# Tuning a minibinder against a bacterial DUF1902 domain-containing protein

Target sequence: MLSKDIRVEAFWDEEAQVWVASSDDVPGLITEADTMEHLMKKLKILIPELLQANGLLDEPGAVDIPIHLLGQWQEVIKTKSRNG

Starting binder, 76 residues: EEVEEEIERATRSFRRIAAWAESKFARRADSVVADESRSAEEKAQTLEVIASGFKRFMKKRAKRFLKRLREIEERQ

Predicted structure:
């Protein structure tokens, strides 16, 4: 039985151009997608399957699974000035 | 030169993501082993799922890395 929202953390991998996602609440969840939209579509399929495989969900579709997806984007904003 | 810089950047990126994934796998596996509220059967089930996920992710990343290296070399 789930007692709280499932937390999924994602970060942007600049070299591979994908969001990389994982969750401590869903054992075995480590995946990637090129957009957040595609990532959410994958998570909607993967999370129930992984929870069931871990014995944390008895029947798919029997309960709603609230999730919280937190994305991280890291960047350096360069401020260029004349004469430096 | 430009090719060497791209190879080094791709390699550094792959090594960084591999280290991150390994750390996630190790931490989660340790947590499962230490969980006194689970039976041995429940632990084994969860460990298998965690290991399978790690293996699948790393296999895909290694293939992407090798493909990237081939693409860089072919642009010469």
């Amino acid at each position: 039985m789930l007692s709280k929202d499932i937390r999924v953390e994602a970060f942007w991998d600049e070299e591979a151009q994908v969001w990389v996602a994982s969750s401590d609440d869903v054992p075995g969840l480590i995946t990637e997608a090129d957009t957040m939209e595609h990532l959410m579509k994958k998570l909607k399929i993967l999370i129930p399957e992984l929870l069931q495989a871990n014995g944390l969900l008895d029947e798919p579709g029997a309960v709603d699974i609230p999730i919280h997806l937190l994305g991280q984007w890291q960047e350096v904003i360069k401020t260029k000035s004349r004469n430096g | 030169e430009e090719v060497e810089e791209e190879i080094e950047r791709a390699t550094r990126s792959f090594r960084r993501i591999a280290a991150w994934a390994e750390s996630k796998f190790a931490r989660r596996a340790d947590s499962v082993v230490a969980d006194e509220s689970r039976s041995a059967e429940e632990k084994a089930q969860t460990l298998e799922v965690i290991a399978s996920g790690f293996k699948r992710f790393m296999k895909k990343r290694a293939k992407r890395f090798l493909k990237r290296l081939r693409e860089i070399e072919e642009r010469q």

The site centres on a hydrophobic patch on the target's strands, formed by Phe11, Val20 and Ile30. Around it lie the target's acidic Asp13, Glu15, Asp24 and Glu32, a loop bearing Pro27, and a helix bearing Ala53 and Asn54. The starting binder lays two helices across this surface, with its Ile17, Trp20 and Phe57 on the patch and several arginines paired with the acids.

Every structure and binding outcome here comes from computation, and none has been measured. Each trial makes one or more swaps in the best design so far.

## Trial 1: V49Y

Which way does V49Y shift predicted affinity for the target? Downward, and by a long way.

Val49, on the binder's second helix, rests against target Ala53 and Asn54. Tyrosine keeps only the Ala53 contact. Its large ring probably fits poorly where compact valine sits against the target's helix. Valine stays.

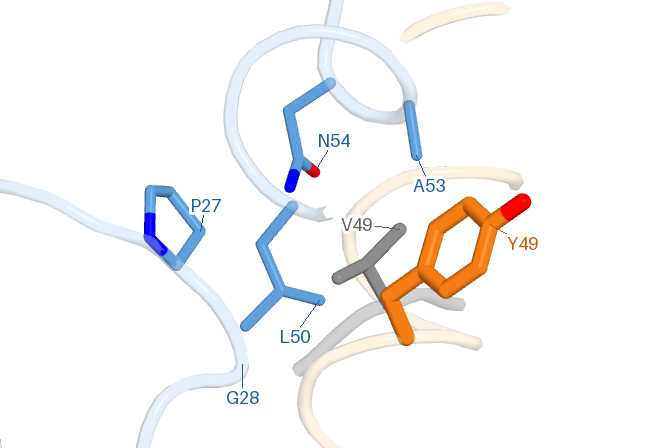
V49Y near target Ala53 and Asn54, with the old side chain in gray, the new one in orange and the target's residues in blue. Throughout, dashed lines are the polar contacts of just the one model drawn; a bond that most other predictions lack is treated as absent in the text.

## Trial 2: V49W

Is the V49W variant expected to outperform the starting design at binding? No, it is expected to underperform.

Tryptophan trades target Ala53 for Leu50 and still meets Asn54, while binder Arg28 gains a hydrogen bond to the backbone of target Pro27. Both aromatic swaps lose to valine, which suggests that the position has little room. The starting design remains the best so far.

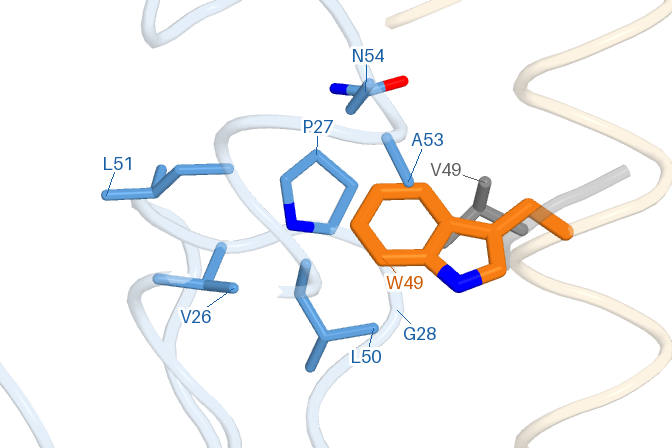
V49W beside target Leu50, Ala53 and Asn54.

## Trial 3: R61K

Does R61K leave predicted binding better or worse? Far worse.

Arg61, on the binder's second helix, forms salt bridges with target Asp13 and Glu32. With lysine, the binder cannot be placed reliably on the target. The charge is unchanged, so the difference may lie in arginine's longer reach and its broad, hydrogen-bonding guanidinium group. Arginine is retained.

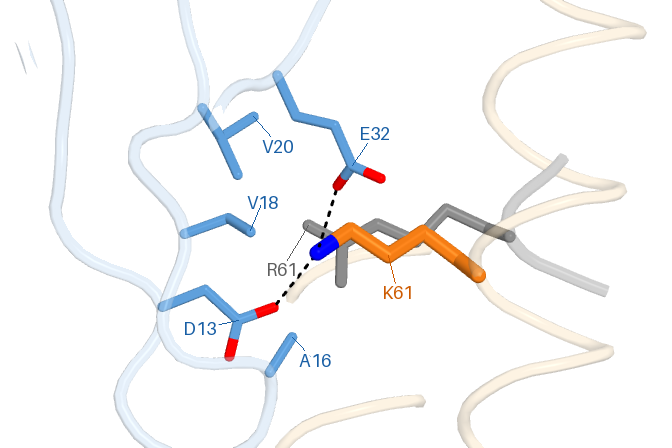
R61K with target Asp13 and Glu32.

## Trial 4: R28Q

Does R28Q reduce the binder's modelled affinity? No, affinity seems to increase.

Arg28, on the binder's first helix, pairs with target Asp24 and hydrogen-bonds to the backbone of target Ser23. Glutamine gives up the salt bridge but bonds to the target backbone at both Ser23 and Gly28. Its shorter, neutral amide appears well suited to this loop. Binder Phe54 also settles against target Ile30. R28Q is carried forward.

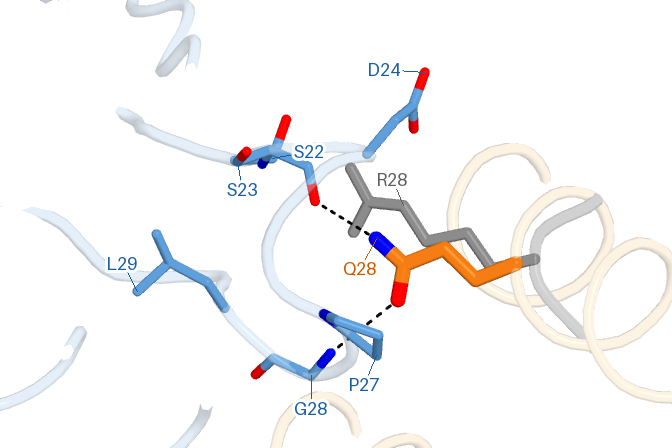
R28Q at the target loop containing Ser23, Asp24 and Gly28.

## Trial 5: F54N

In which direction does F54N move computed affinity? Downward; affinity likely drops.

Phe54, on the binder's second helix, covers target Ile30, whereas asparagine finds no lasting partner. Binder Lys24 and Phe25 now reach that isoleucine, but binder Ile17 leaves target Val20 and binder Arg27 loses target Asp24. A small polar group is probably a poor cover for the hydrophobic patch. Phenylalanine stays.

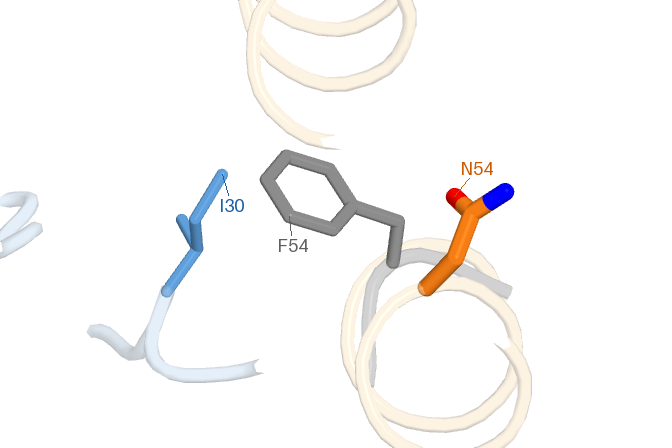
F54N next to target Ile30.

## Trial 6: S13K+K60Q+R61G

Does S13K+K60Q+R61G outperform the best design so far in predicted binding? No, it falls far short.

Before the swaps, binder Ser13 touches target Glu15, binder Lys60 sits near the like-charged target Lys42, and binder Arg61 bridges target Asp13 and Glu32. Afterwards, no dependable arrangement of the complex emerges. Trial 3 makes the loss of arginine a plausible cause, and glycine also tends to destabilize helices, but the effects cannot be separated. None of the swaps is kept.

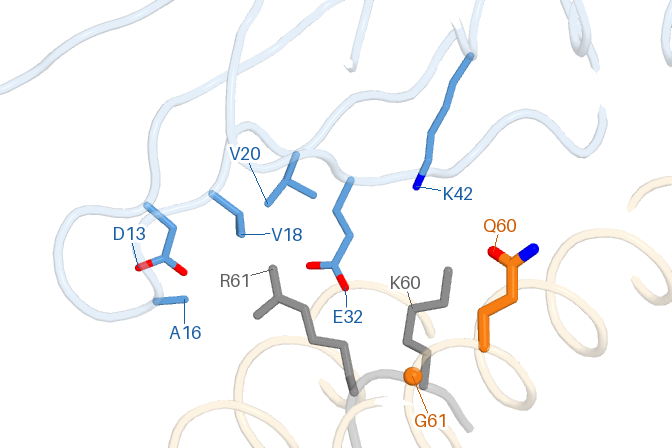
K60Q+R61G with target Asp13, Glu32 and Lys42.

## Trial 7: A10S+W20F+T46S

Is binding predicted to be better or worse with A10S+W20F+T46S? Better.

Trp20, on the binder's first helix, lies over target Phe11, Val20, Ser22 and Ile30, and the smaller phenylalanine retains Phe11 and Ile30. On the second helix, binder Thr46 leans on target Pro27, while its serine replacement hydrogen-bonds to target Asn54. Binder position 10 loses a glancing contact with target Glu15. The smaller ring or the new bond may help, but this trial isolates neither. All three swaps are carried forward.

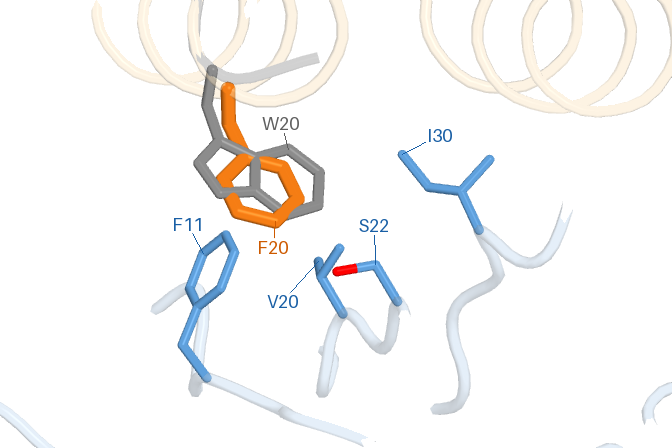
W20F over target Phe11, Val20, Ser22 and Ile30.

## Trial 8: K24S+Q45T

Does K24S+Q45T lower predicted affinity? No, affinity appears to rise.

Lys24, on the binder's first helix, forms salt bridges with target Glu9 and Asp24 and rests on target Ser22. Serine replaces these with a hydrogen bond to that Ser22. Binder position 45 only grazes target Ala53, before and after.

Elsewhere, binder Arg16 takes over target Asp13 from binder Arg61, binder Phe20 reaches target Ala21, and binder Gln28 bonds to the backbone of target Leu29. Binder Ile17 and Val49 lose target Phe11 and Asn54, respectively. Short serine may let the first helix sit closer, though neither swap is tested alone. Both are carried forward.

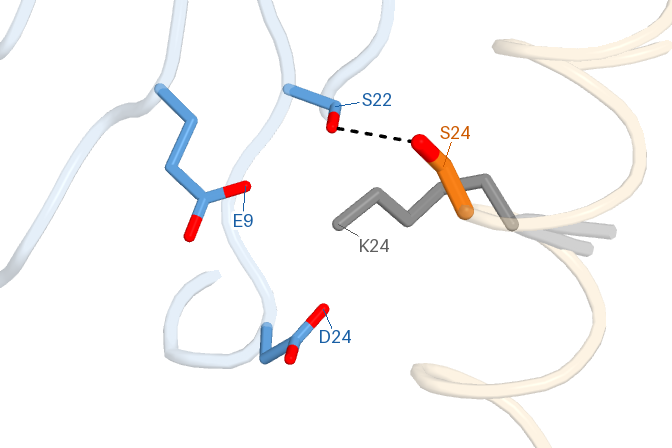
K24S among target Glu9, Ser22 and Asp24.

## Trial 9: R16M+I17R+R38K

Which way is affinity expected to move with R16M+I17R+R38K? Sharply downward.

On the binder's first helix, Met16 abandons the salt bridge to target Asp13, and Arg17 picks it up while still touching target Val20. In the binder's loop, Lys38 loses arginine's hydrogen bond to the backbone of target Asn54 and merely brushes target Leu56. Placing a charge against the hydrophobic patch could be costly, as could losing the loop's bond. The swaps are discarded.

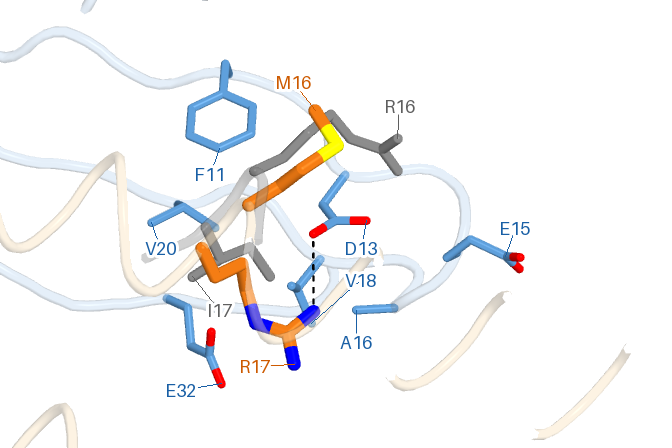
R16M+I17R near target Phe11, Asp13 and Val20.

## Trial 10: R16H+F20L+R64Y

Is R16H+F20L+R64Y predicted to outperform the best design so far at binding? No, it is predicted to underperform.

Binder His16 still meets target Asp13, but with a hydrogen bond in place of a salt bridge. Binder Leu20 holds target Phe11 and Val20 while letting go of Ala21, Ser22 and Ile30. On the second helix, binder Tyr64 forfeits the salt bridge to target Glu32. Weaker charge pairing and thinner coverage of the patch may both contribute. Nothing is carried forward.

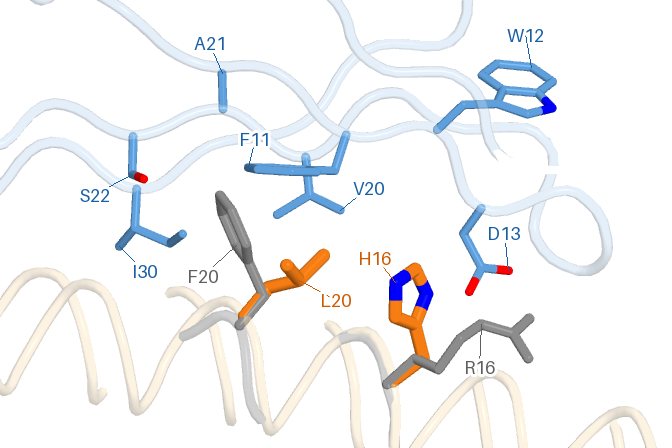
R16H+F20L with target Phe11, Asp13, Val20 and Ile30.

## Trial 11: T45E

Does T45E make modelled binding better or worse? Neither; it looks about equal.

Thr45, on the binder's second helix, only skims target Ala53, and glutamate makes no stable contact. The position seems peripheral enough to tolerate a negative charge. With no gain from the swap, threonine stays.

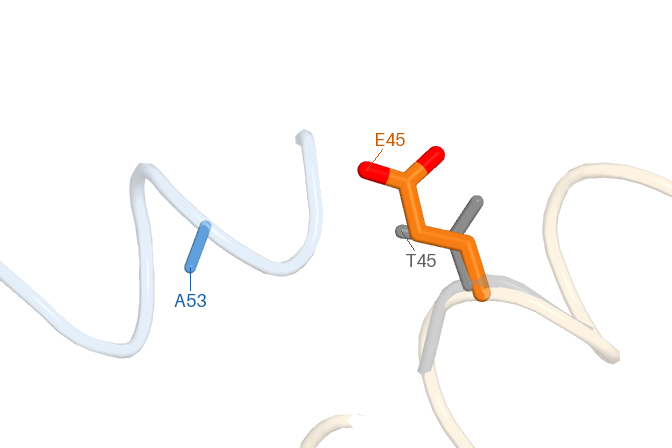
T45E beside target Ala53.

## Trial 12: S10A+R75Q

Does S10A+R75Q reduce computed affinity? No, affinity seems steady.

Binder position 10 lightly brushes target Glu15 as either serine or alanine. Position 75, at the end of the binder's second helix, has no lasting target contact in either form. Restoring alanine without an evident cost suggests that A10S contributes little in trial 7. The best design so far is unchanged.

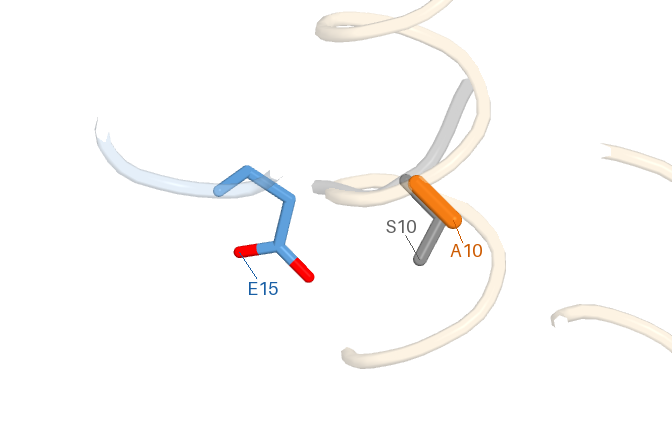
S10A near target Glu15.

## Trial 13: V32T

In which direction does V32T shift predicted affinity? Neither; affinity is likely unchanged.

Val32, on the binder's first helix, sits against target Pro27. Threonine has a similar branched shape, with a hydroxyl replacing a methyl group, and makes a fainter contact. Close packing here apparently matters little. Valine is retained.

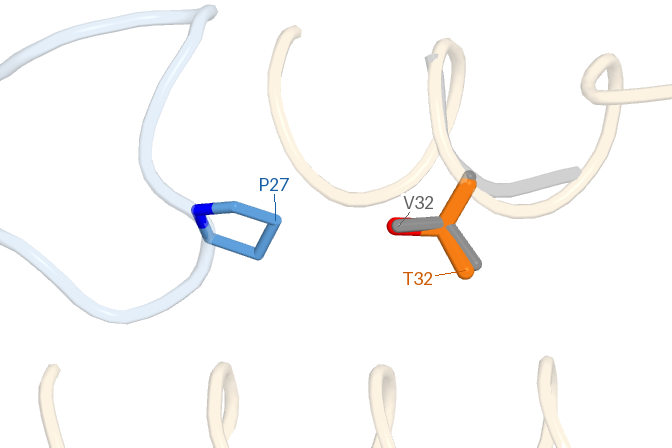
V32T next to target Pro27.

## Trial 14: F20W

Does the F20W variant outperform the best design so far in modelled binding? No, it underperforms by a wide margin.

Binder Phe20 spans target Phe11, Val20, Ala21, Ser22 and Ile30, and tryptophan misses Ala21 and Ser22. Along the same helix, binder Arg16 loses its salt bridge to target Asp13 and binder Ile17 leaves target Val20, although the second helix regains some contacts. The larger ring may push the first helix out of position. This single swap supports phenylalanine over tryptophan in the current design, so phenylalanine stays.

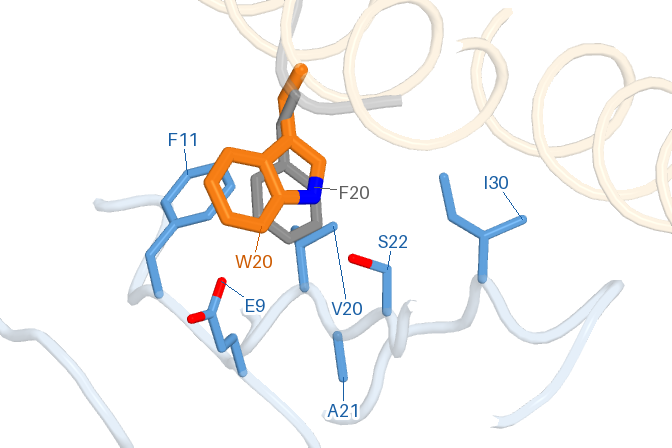
F20W over target Phe11, Val20, Ala21, Ser22 and Ile30.

## Trial 15: S13I+R16Y+F57T

Does S13I+R16Y+F57T leave expected binding better or worse? Much worse.

Binder Ser13 and Arg16 both engage target Asp13, while Phe57 on the binder's second helix covers target Val20, Ile30, Thr31 and Glu32. The variant has no trustworthy docked position, so its contacts cannot be read. Removing polar partners and a large hydrophobic ring together probably costs too much, but no single swap can be blamed. All are dropped.

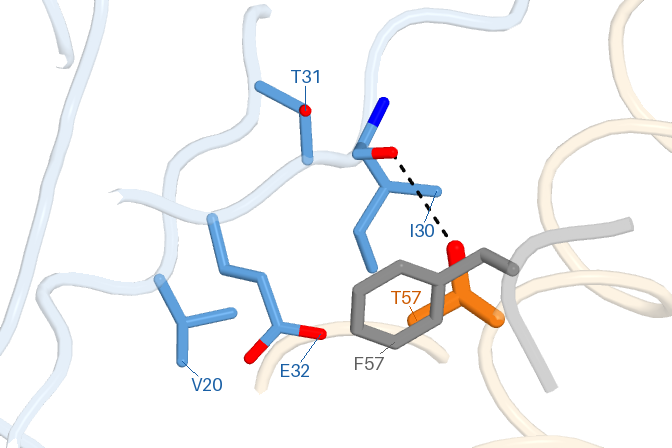
F57T with target Val20, Ile30, Thr31 and Glu32.

## Trial 16: R9Y+F54L

Does R9Y+F54L reduce predicted affinity? Yes, affinity seems to fall steeply.

Tyr9, on the binder's first helix, still touches target Glu15 but cannot form arginine's salt bridge. Binder Leu54 hardly reaches target Ile30. Binder Ser13 and Arg16 also lose their bonds to target Asp13, while binder Arg61 and Arg68 gain salt bridges. Together with trial 5, this hints that position 54 needs phenylalanine's reach, though R9Y may share the responsibility. Neither swap is kept.

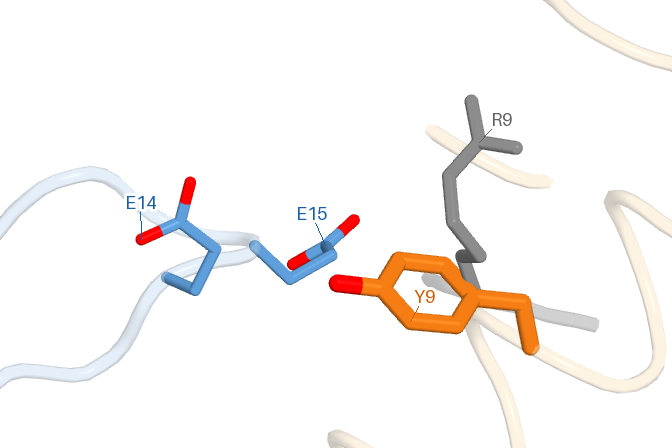
R9Y beside target Glu14 and Glu15.

## Trial 17: R16L+A21M

Which way does R16L+A21M move modelled affinity? Downward; affinity likely drops.

Binder Leu16 cannot pair with target Asp13, which passes to binder Arg61. Binder Ala21 nestles against target Ile30, yet the longer methionine scarcely contacts it, and binder Phe20 loses target Ala21. Crowding under the first helix and the missing charge are both possible causes. The swaps are set aside.

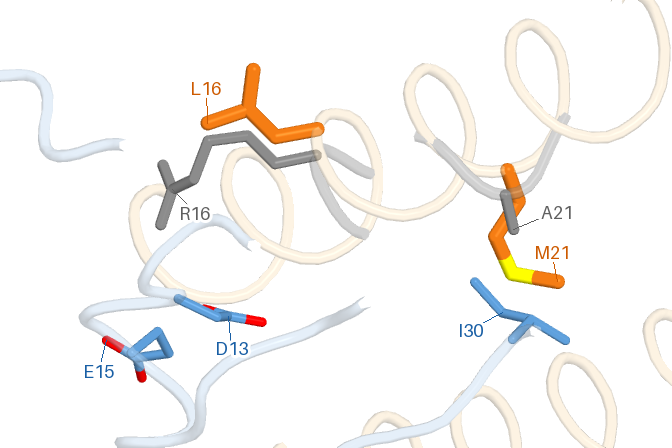
R16L+A21M with target Asp13, Glu15 and Ile30.

## Trial 18: Q28H

Is the Q28H variant expected to outperform the best design so far at binding? No, they are predicted to perform alike.

Histidine preserves glutamine's hydrogen bonds to the target backbone at Ser23 and Gly28. It loses the bond to target Leu29 but adds one to Asp24 and rests against Pro27. Either polar side chain seems able to serve this loop. Glutamine stays.

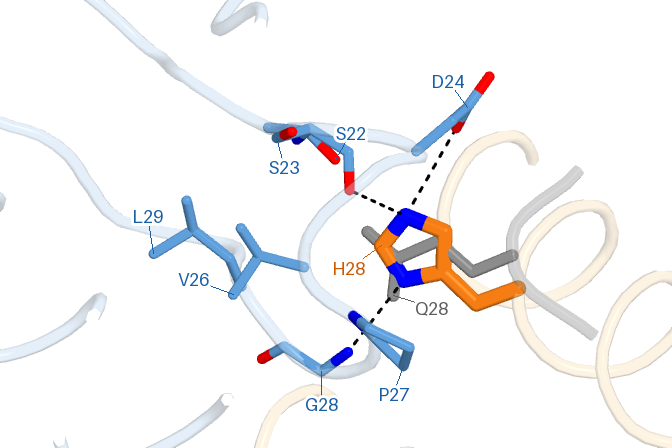
Q28H among target Ser23, Asp24, Pro27, Gly28 and Leu29.

## The final design: A10S+W20F+K24S+R28Q+Q45T+T46S

The best design overall is the one from trial 8, which also carries the swaps of trials 4 and 7. It is predicted to bind far better than the starting design, and its interface is modelled with confidence.

Final sequence: EEVEEEIERSTRSFRRIAAFAESSFARQADSVVADESRSAEEKATSLEVIASGFKRFMKKRAKRFLKRLREIEERQ

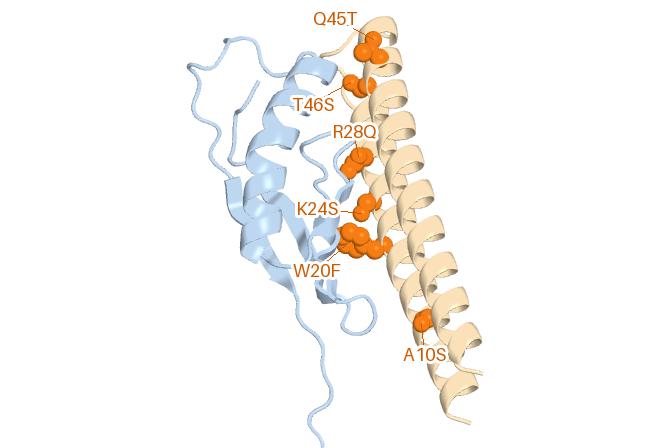
The whole final complex, with the target in pale blue, the binder in pale orange and the side chains that differ from the start as orange spheres.

## What this target wants from a binder

The predictions favor a close-fitting hydrophobic cover for target Phe11, Val20 and Ile30, supplied by binder Ile17, Phe20, Ala21, Phe54 and Phe57. Size appears to matter: phenylalanine beats tryptophan at binder position 20, and valine beats both aromatic rings tried at position 49.

Around the patch, they favor binder arginines facing the acids: Arg9 for target Glu15, Arg16 for target Asp13, Arg27 for target Glu9 and Asp24, and Arg61 and Arg64 for target Glu32. Only Arg61 is tested alone, and even lysine is a poor substitute there. The target's loop backbone is best matched by glutamine or histidine at binder position 28. Serines at binder positions 24 and 46 supply further hydrogen bonds, though each arrives with other swaps.

Binder positions 10, 32, 45 and 75 appear tolerant of the swaps tried. The predictions argue against extra bulk at positions 20 and 49, a small polar side chain at 54, and combinations that strip arginines from the interface.